Designing a minibinder against UPF0311 protein GCM10011487_39490

The target was UPF0311 protein GCM10011487_39490 from Pseudomonadota, possibly a single domain of it.

Target sequence: MPTRRELMGAAALLAVQGDALAATAPAGEVRTRFAFEAHVTVDAPHVIGPSAHGLRRIVPIRGGEVTGPLLQGKVVPGGADWQFVRPDGVLQIEAKYTLQATDGALIMVTNRGLRHGPPDVIDRLARGEAVDPSLYYFRTSAEFEAPLDSKHAWLNRALFIGVAQRTAAAAIIKFHELL

Starting binder: SRPNLLNHLGLKDYPPEQQERHLRVFIPMSGEVVRQKERDLGPDDPVTRDAAEFYESLKEDLRRVEAEIAQ

Co-folded model of the target and the binder:
Amino acid sequence: MPTRRELMGAAALLAVQGDALAATAPAGEVRTRFAFEAHVTVDAPHVIGPSAHGLRRIVPIRGGEVTGPLLQGKVVPGGADWQFVRPDGVLQIEAKYTLQATDGALIMVTNRGLRHGPPDVIDRLARGEAVDPSLYYFRTSAEFEAPLDSKHAWLNRALFIGVAQRTAAAAIIKFHELL
Amino acid sequence: SRPNLLNHLGLKDYPPEQQERHLRVFIPMSGEVVRQKERDLGPDDPVTRDAAEFYESLKEDLRRVEAEIAQ
Repeated sequence: MPTRRELMGAAALLAVQGDALAATAPAGEVRTRFAFEAHVTVDAPHVIGPSAHGLRRIVPIRGGEVTGPLLQGKVVPGGADWQFVRPDGVLQIEAKYTLQATDGALIMVTNRGLRHGPPDVIDRLARGEAVDPSLYYFRTSAEFEAPLDSKHAWLNRALFIGVAQRTAAAAIIKFHELL
Repeated sequence: SRPNLLNHLGLKDYPPEQQERHLRVFIPMSGEVVRQKERDLGPDDPVTRDAAEFYESLKEDLRRVEAEIAQ
């Protein structure tokens, strides 16, 4: 590992070592850590049709699992993803739903993002084929709201980036905390 | 096979007549976006080419739906 002095000499390009890296980022740099993954099971969309923003649809969320080092639990049924397909083919998402941690705490999720790729890749995804996630773009920004009297309260003070992929019946989102 | 965007749009399980009605409104919106990107970025920019491919795929979907209705 480079010395602390070398890291500072390379300025903005390198992170400070050790556990202090989990608490802060060098000035002008973006740093993340993997926090947890949500496997979000969905139903067929309710299609409103072409509207002011694009082709509007709502995708019901039926449940799922949460796994990872910083949160474990379930996706609570009853949320949805308010989506539209933009006229340029970009899917724009805004999902709102609830997680239940293994200790019983309820956590609200708001997850906004974009998914796009070549039409042939997107068609393969829609048919339920296994598609290499590097062939399309699926990225989100997320916020979580947790009870202040829970061990999850740190979520209220953090922003997250989601790295996502789509399967036939689910979206799988790896949430990375912005440090 | 050729791209089929009906599932991406969420329309796969909808009646063909409803697919047709939605496509007939959405396709002109897509065409306008292509023209704007051609003007702003040029026809060879990857963003323009992706939008154009999406637009052409929508038109092919409409032709398929029209053929299905006609049978």

All structures and binding outcomes here were computed by prediction, and none was measured experimentally.

1. The swaps G10->E + S30->D made a far poorer predicted binder than the start, which remained the working design. Binder G10, in a loop, had lain near target P45, V47 and R57, while S30 in helix 2 had hydrogen-bonded to the backbone of target P87. The variant could not be placed reliably. Aspartate cannot donate a hydrogen bond as serine does, and glutamate may have crowded the loop, but neither swap was tested alone.

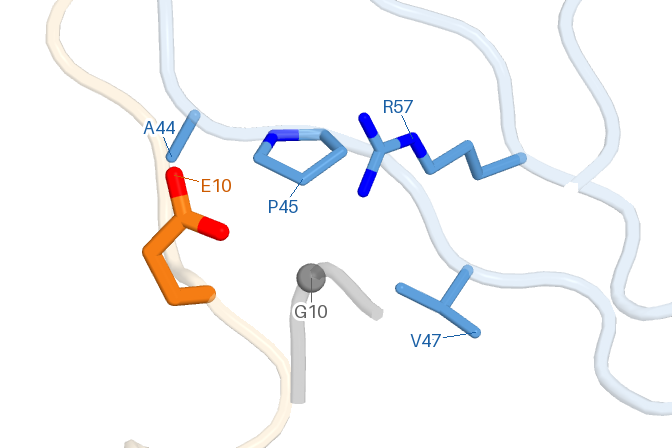
G10->E, overlaid on the earlier design's pose near target P45, V47 and R57, with the old side chain gray, the new one orange and target residues blue. Each close-up shows one of several predicted models, with close polar atoms joined by dashes; a bond that most other predictions lack is treated as absent in the text.

2. S57->G, in helix 3, left predicted binding about the same and was not kept. The serine had only grazed target P119 and glycine made no lasting contact, so this side chain probably contributed little.

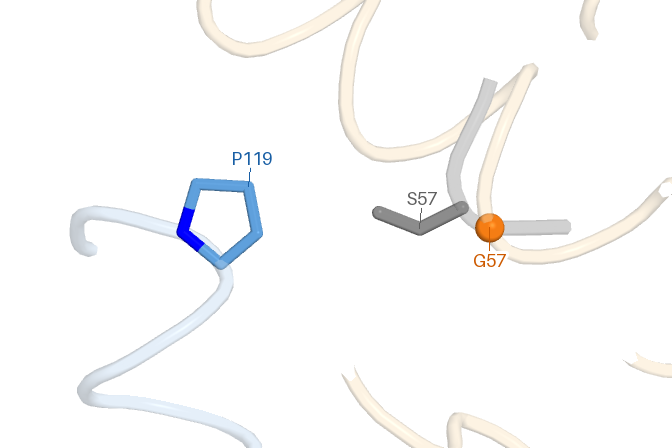
S57->G beside target P119.

3. For M29->F + V33->I + F54->Y, the predicted effect was strongly negative. All three original residues had rested on target P87, with binder V33 and F54 also reaching target D88. No trustworthy pose emerged. Adding bulk from several sides may have crowded this target loop, though no single swap could be blamed.

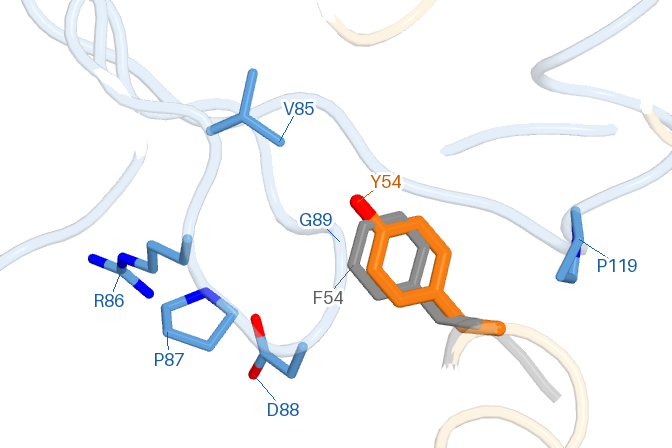
F54->Y with target V85, R86, P87, D88, G89 and P119.

4. K37->Y gave a better predicted binder and became the working design. Lysine in helix 2 had hardly reached target D88, despite their opposite charges. Tyrosine lay against D88 and hydrogen-bonded to it, and binder A51 gained contact there too. A rigid ring tipped with a hydroxyl apparently suited this aspartate better than a flexible charge.

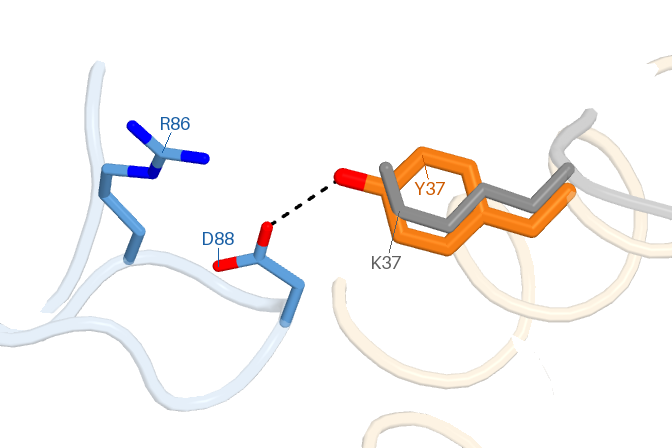
K37->Y beside target R86 and D88.

5. The predicted effect of N7->R + H8->Y, in helix 1, was positive, and both swaps were carried forward. Arginine extended the asparagine's contact with target A126 to R127. Tyrosine preserved the backbone hydrogen bond to target R57 and the contact with I122, while also touching L91 and bonding to the backbones of G89 and L91. Binder L5 settled against target P119 and I122. Longer reach plausibly helped, but the credit belonged to the pair.

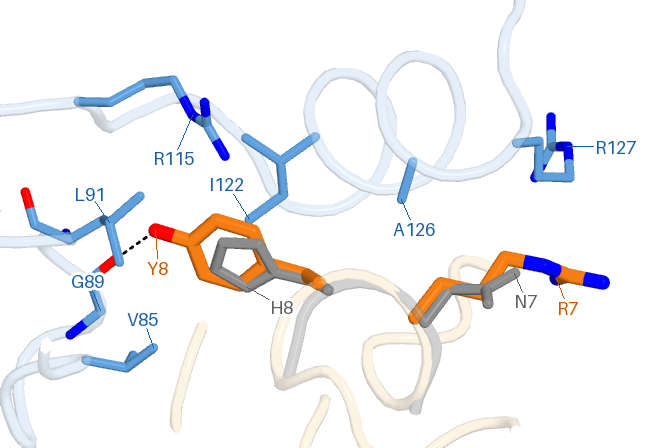
N7->R + H8->Y among target G89, L91, I122, A126 and R127.

6. P3->M + N4->Y + M29->Q produced a better predicted binder, the new working design. In the N-terminal loop, methionine added target D123 to the proline's contacts with P119 and D120, while position 4 retained its backbone bond to D123. Binder Q29 stayed on target P87, and its amide, unlike methionine, hydrogen-bonded to the backbone of target S51. Binder R7 now formed a salt bridge with target D123, though close to the positively charged R127. Binder Y8 gained target V85 but lost its bond to L91, and binder L5 lost its contacts. Which swap mattered most was unresolved.

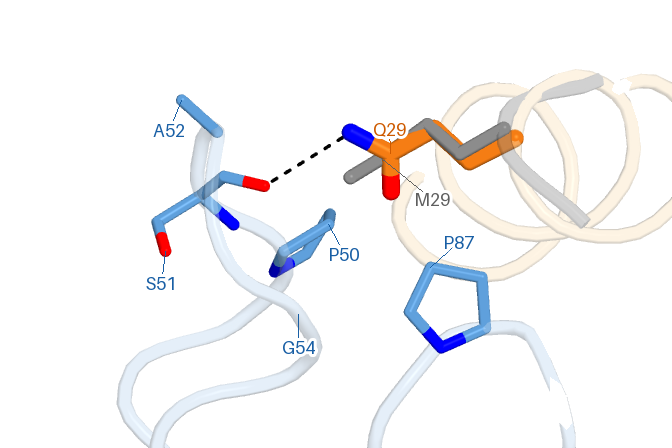
M29->Q near target P50, S51, A52 and P87.

7. With L9->E + Y14->F, the variant was a much poorer predicted binder. Binder L9 in helix 1 had leaned on target V85, and Y14 in the following loop had both touched target V47 and bonded to its backbone. No dependable pose remained. A charge beside valine and the loss of a hydroxyl were both plausible causes.

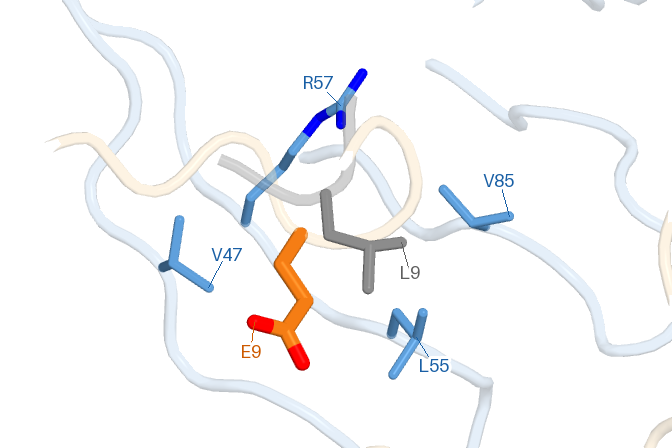
L9->E near target V47, L55, R57 and V85.

8. D50->L, in helix 3, had a large negative predicted effect. Aspartate had sat against target P119, whereas leucine met P118, and binder F26 lost touch with target P50. The greasier side chain may have shifted the binder, though these small changes did not explain so large a drop.

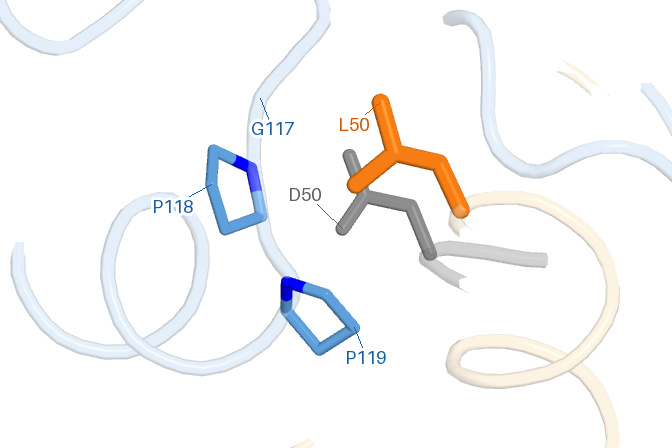
D50->L beside target G117, P118 and P119.

9. M3->I + F26->W + D50->E also gave a far poorer predicted binder. Binder I3 no longer reached target D123. In helix 2, tryptophan kept the phenylalanine's contacts with target G54, L55 and V85 through P87, but missed P50. Binder E50 left target P119 for G117 and a hydrogen bond to H116. Meanwhile, binder L9 lost its backbone bond to target R57, and binder L11 and Y14 stopped resting on target V47. The new bond evidently did not offset this wider loosening.

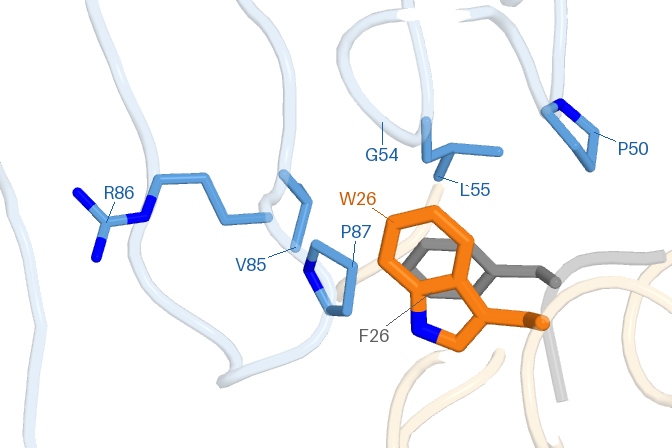
F26->W with target P50, G54, L55, V85, R86 and P87.

10. The predicted effect of M3->A + R7->A + Y8->L was sharply negative. Binder A3 made no stable contact, and A7 lacked the salt bridge to target D123. Binder L8 held onto target R57 and I122 but gave up V85, A126 and the bond to G89. Together, the smaller side chains seemed to strip away much of the grip on the target's helix.

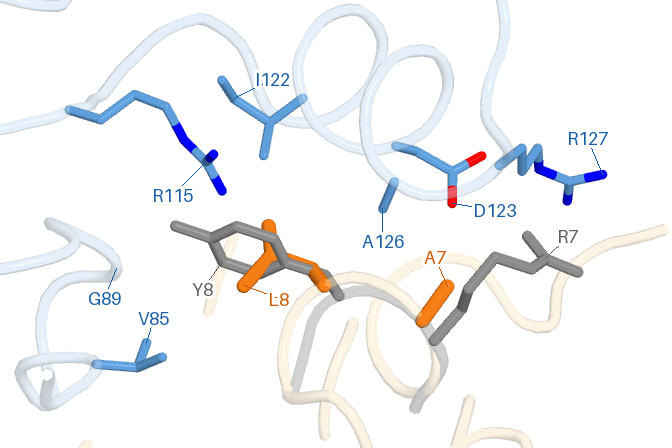
R7->A + Y8->L near target V85, G89, I122, D123, A126 and R127.

11. Y37->N alone made a far poorer predicted binder. Asparagine did not engage target D88, and binder Y8, F26 and D50 each lost contacts elsewhere. Since lysine had also done less well here, polarity alone seemed insufficient, and tyrosine's combination of ring, reach and hydroxyl probably mattered.

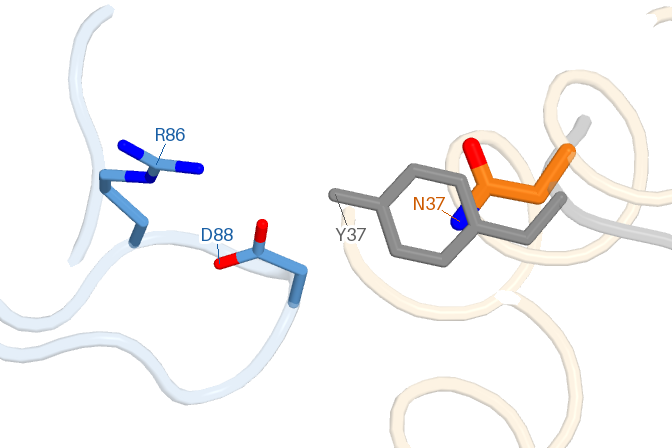
Y37->N beside target R86 and D88.

12. For R7->F, the predicted effect was negative. Phenylalanine still lay on target A126 and R127, and it removed the like-charge pairing with R127, but it could not form the salt bridge to D123. That attraction appeared to outweigh the repulsion, although binder F26 and F54 also lost some contact.

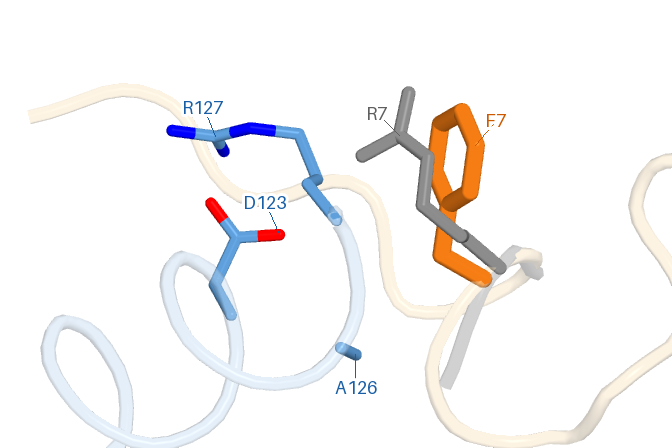
R7->F with target D123, A126 and R127.

13. M3->A + H22->F + F26->M was roughly neutral for predicted binding, and the working design stood. Binder A3 touched target P119 and D123 but not D120. In helix 2, F22 covered target G49 and P50 as histidine had, while M26 retained only target P50 and L55. The contacts did not show why these losses were tolerated.

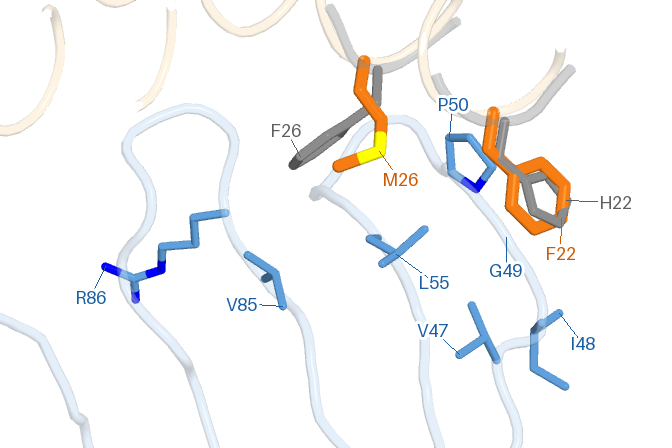
H22->F + F26->M near target V47, G49, P50, L55 and V85.

14. F26->M by itself yielded a poorer predicted binder. Methionine again reached only target P50 and L55, giving up G54 and V85 through P87, so the broad ring probably filled this surface better. By inference, M3->A, H22->F or both had compensated in the previous variant.

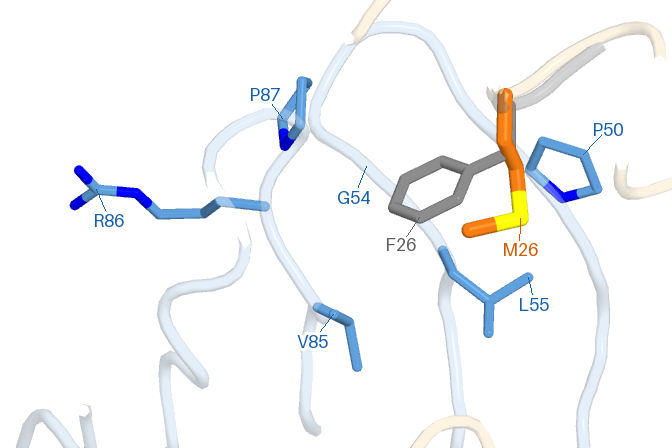
F26->M with target P50, G54, L55, V85, R86 and P87.

15. L9->F + E53->K had no appreciable predicted effect and was not adopted. Binder F9 added target L55 to the leucine's contacts, and K53 in helix 3 stayed on target P119 while gaining a salt bridge to D120. Losses at binder F26, A51 and F54, against target P50, D88 and P87 respectively, may have cancelled those gains.

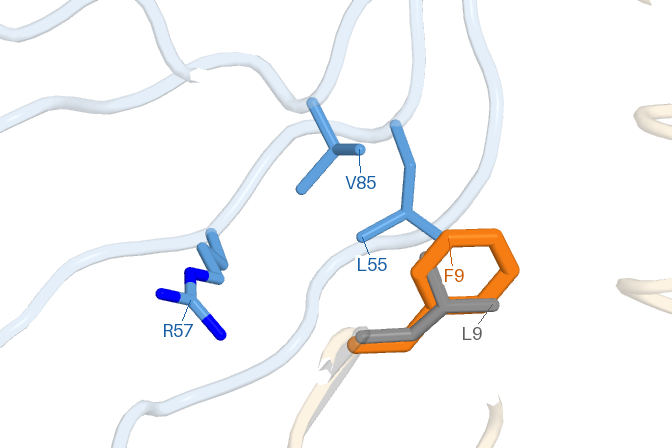
L9->F near target L55, R57 and V85.

16. Y8->F gave a poorer predicted binder. The ring still met target V85 and I122, but the hydrogen bond to the G89 backbone and the contact with A126 disappeared, as did binder R7's salt bridge. The hydroxyl, the only chemical difference, probably helped to seat helix 1.

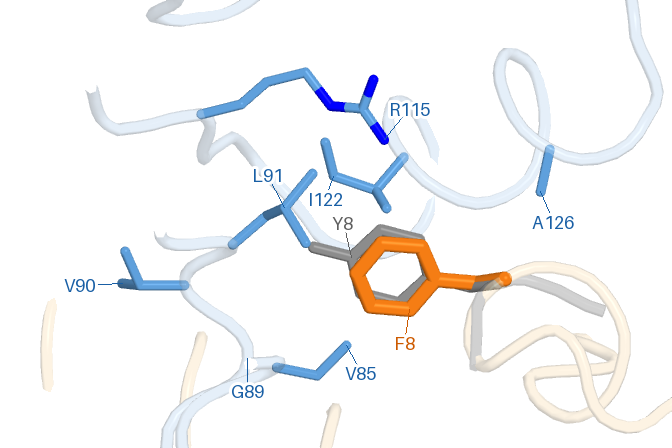
Y8->F among target V85, G89, L91, I122 and A126.

17. M3->N + Q29->S + D50->M had a strongly negative predicted effect. Binder N3 fell out of regular contact, and S29 stayed on target P87 without bonding to S51. Binder M50 moved from target P119 to G117 and P118. This resembled the earlier replacements of D50, but its share of the decline could not be separated.

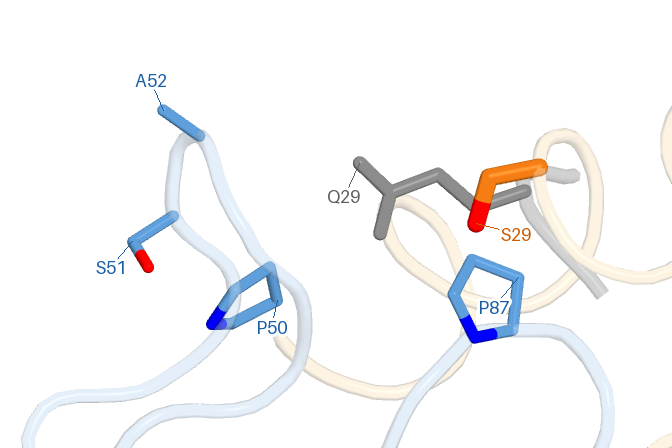
Q29->S near target P50, S51, A52 and P87.

18. After Y14->H, the variant was a much poorer predicted binder. Histidine still touched target V47 but made no bond to its backbone, and binder F26, D50 and F54 lost contacts farther away. Tyrosine's longer reach and hydroxyl likely anchored this loop, consistent with the earlier decline when Y14->F was included.

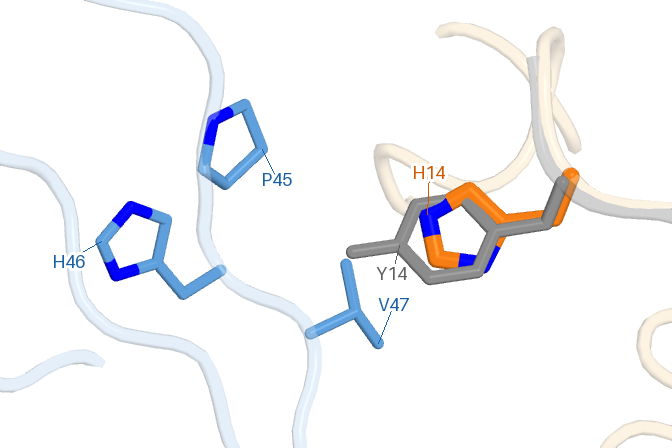
Y14->H beside target P45, H46 and V47.

The best design overall was variant 6, carrying P3->M + N4->Y + N7->R + H8->Y + M29->Q + K37->Y. It was a far better predicted binder than the start, with a confidently modelled interface.

Final binder: SRMYLLRYLGLKDYPPEQQERHLRVFIPQSGEVVRQYERDLGPDDPVTRDAAEFYESLKEDLRRVEAEIAQ

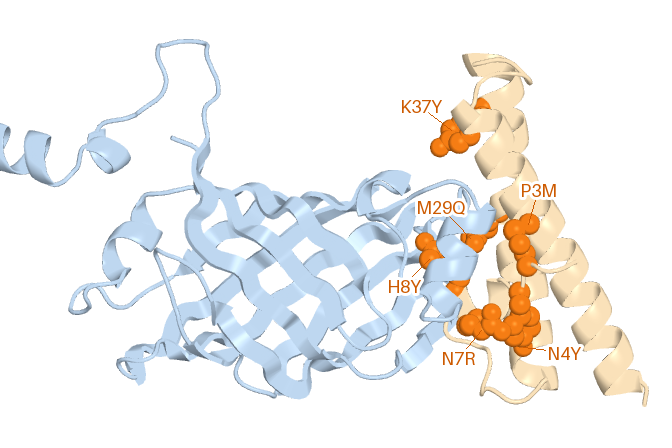
The whole final complex, with the target pale blue, the binder pale orange and side chains that differ from the start as orange spheres.

Against this target, the predictions favored tyrosines that combined surface contact with a hydrogen bond: binder Y37 at target D88, Y8 at the G89 backbone and Y14 at the V47 backbone. They also favored arginine at binder position 7 opposite target D123, phenylalanine at 26 across target P50, L55 and V85 through P87, and aspartate at 50 beside target P119. Support for binder M3, Y4 and Q29 came only from combined swaps, while position 57 appeared to matter little.

The predictions argued against shortening those tyrosines, removing their hydroxyls, dropping the charge at 7 or replacing D50 with a larger residue. More tentatively, since these swaps came in groups, they disfavored acidic side chains at binder positions 9, 10 and 30, and extra bulk at 29, 33 and 54 together, where the binder surrounded target P87.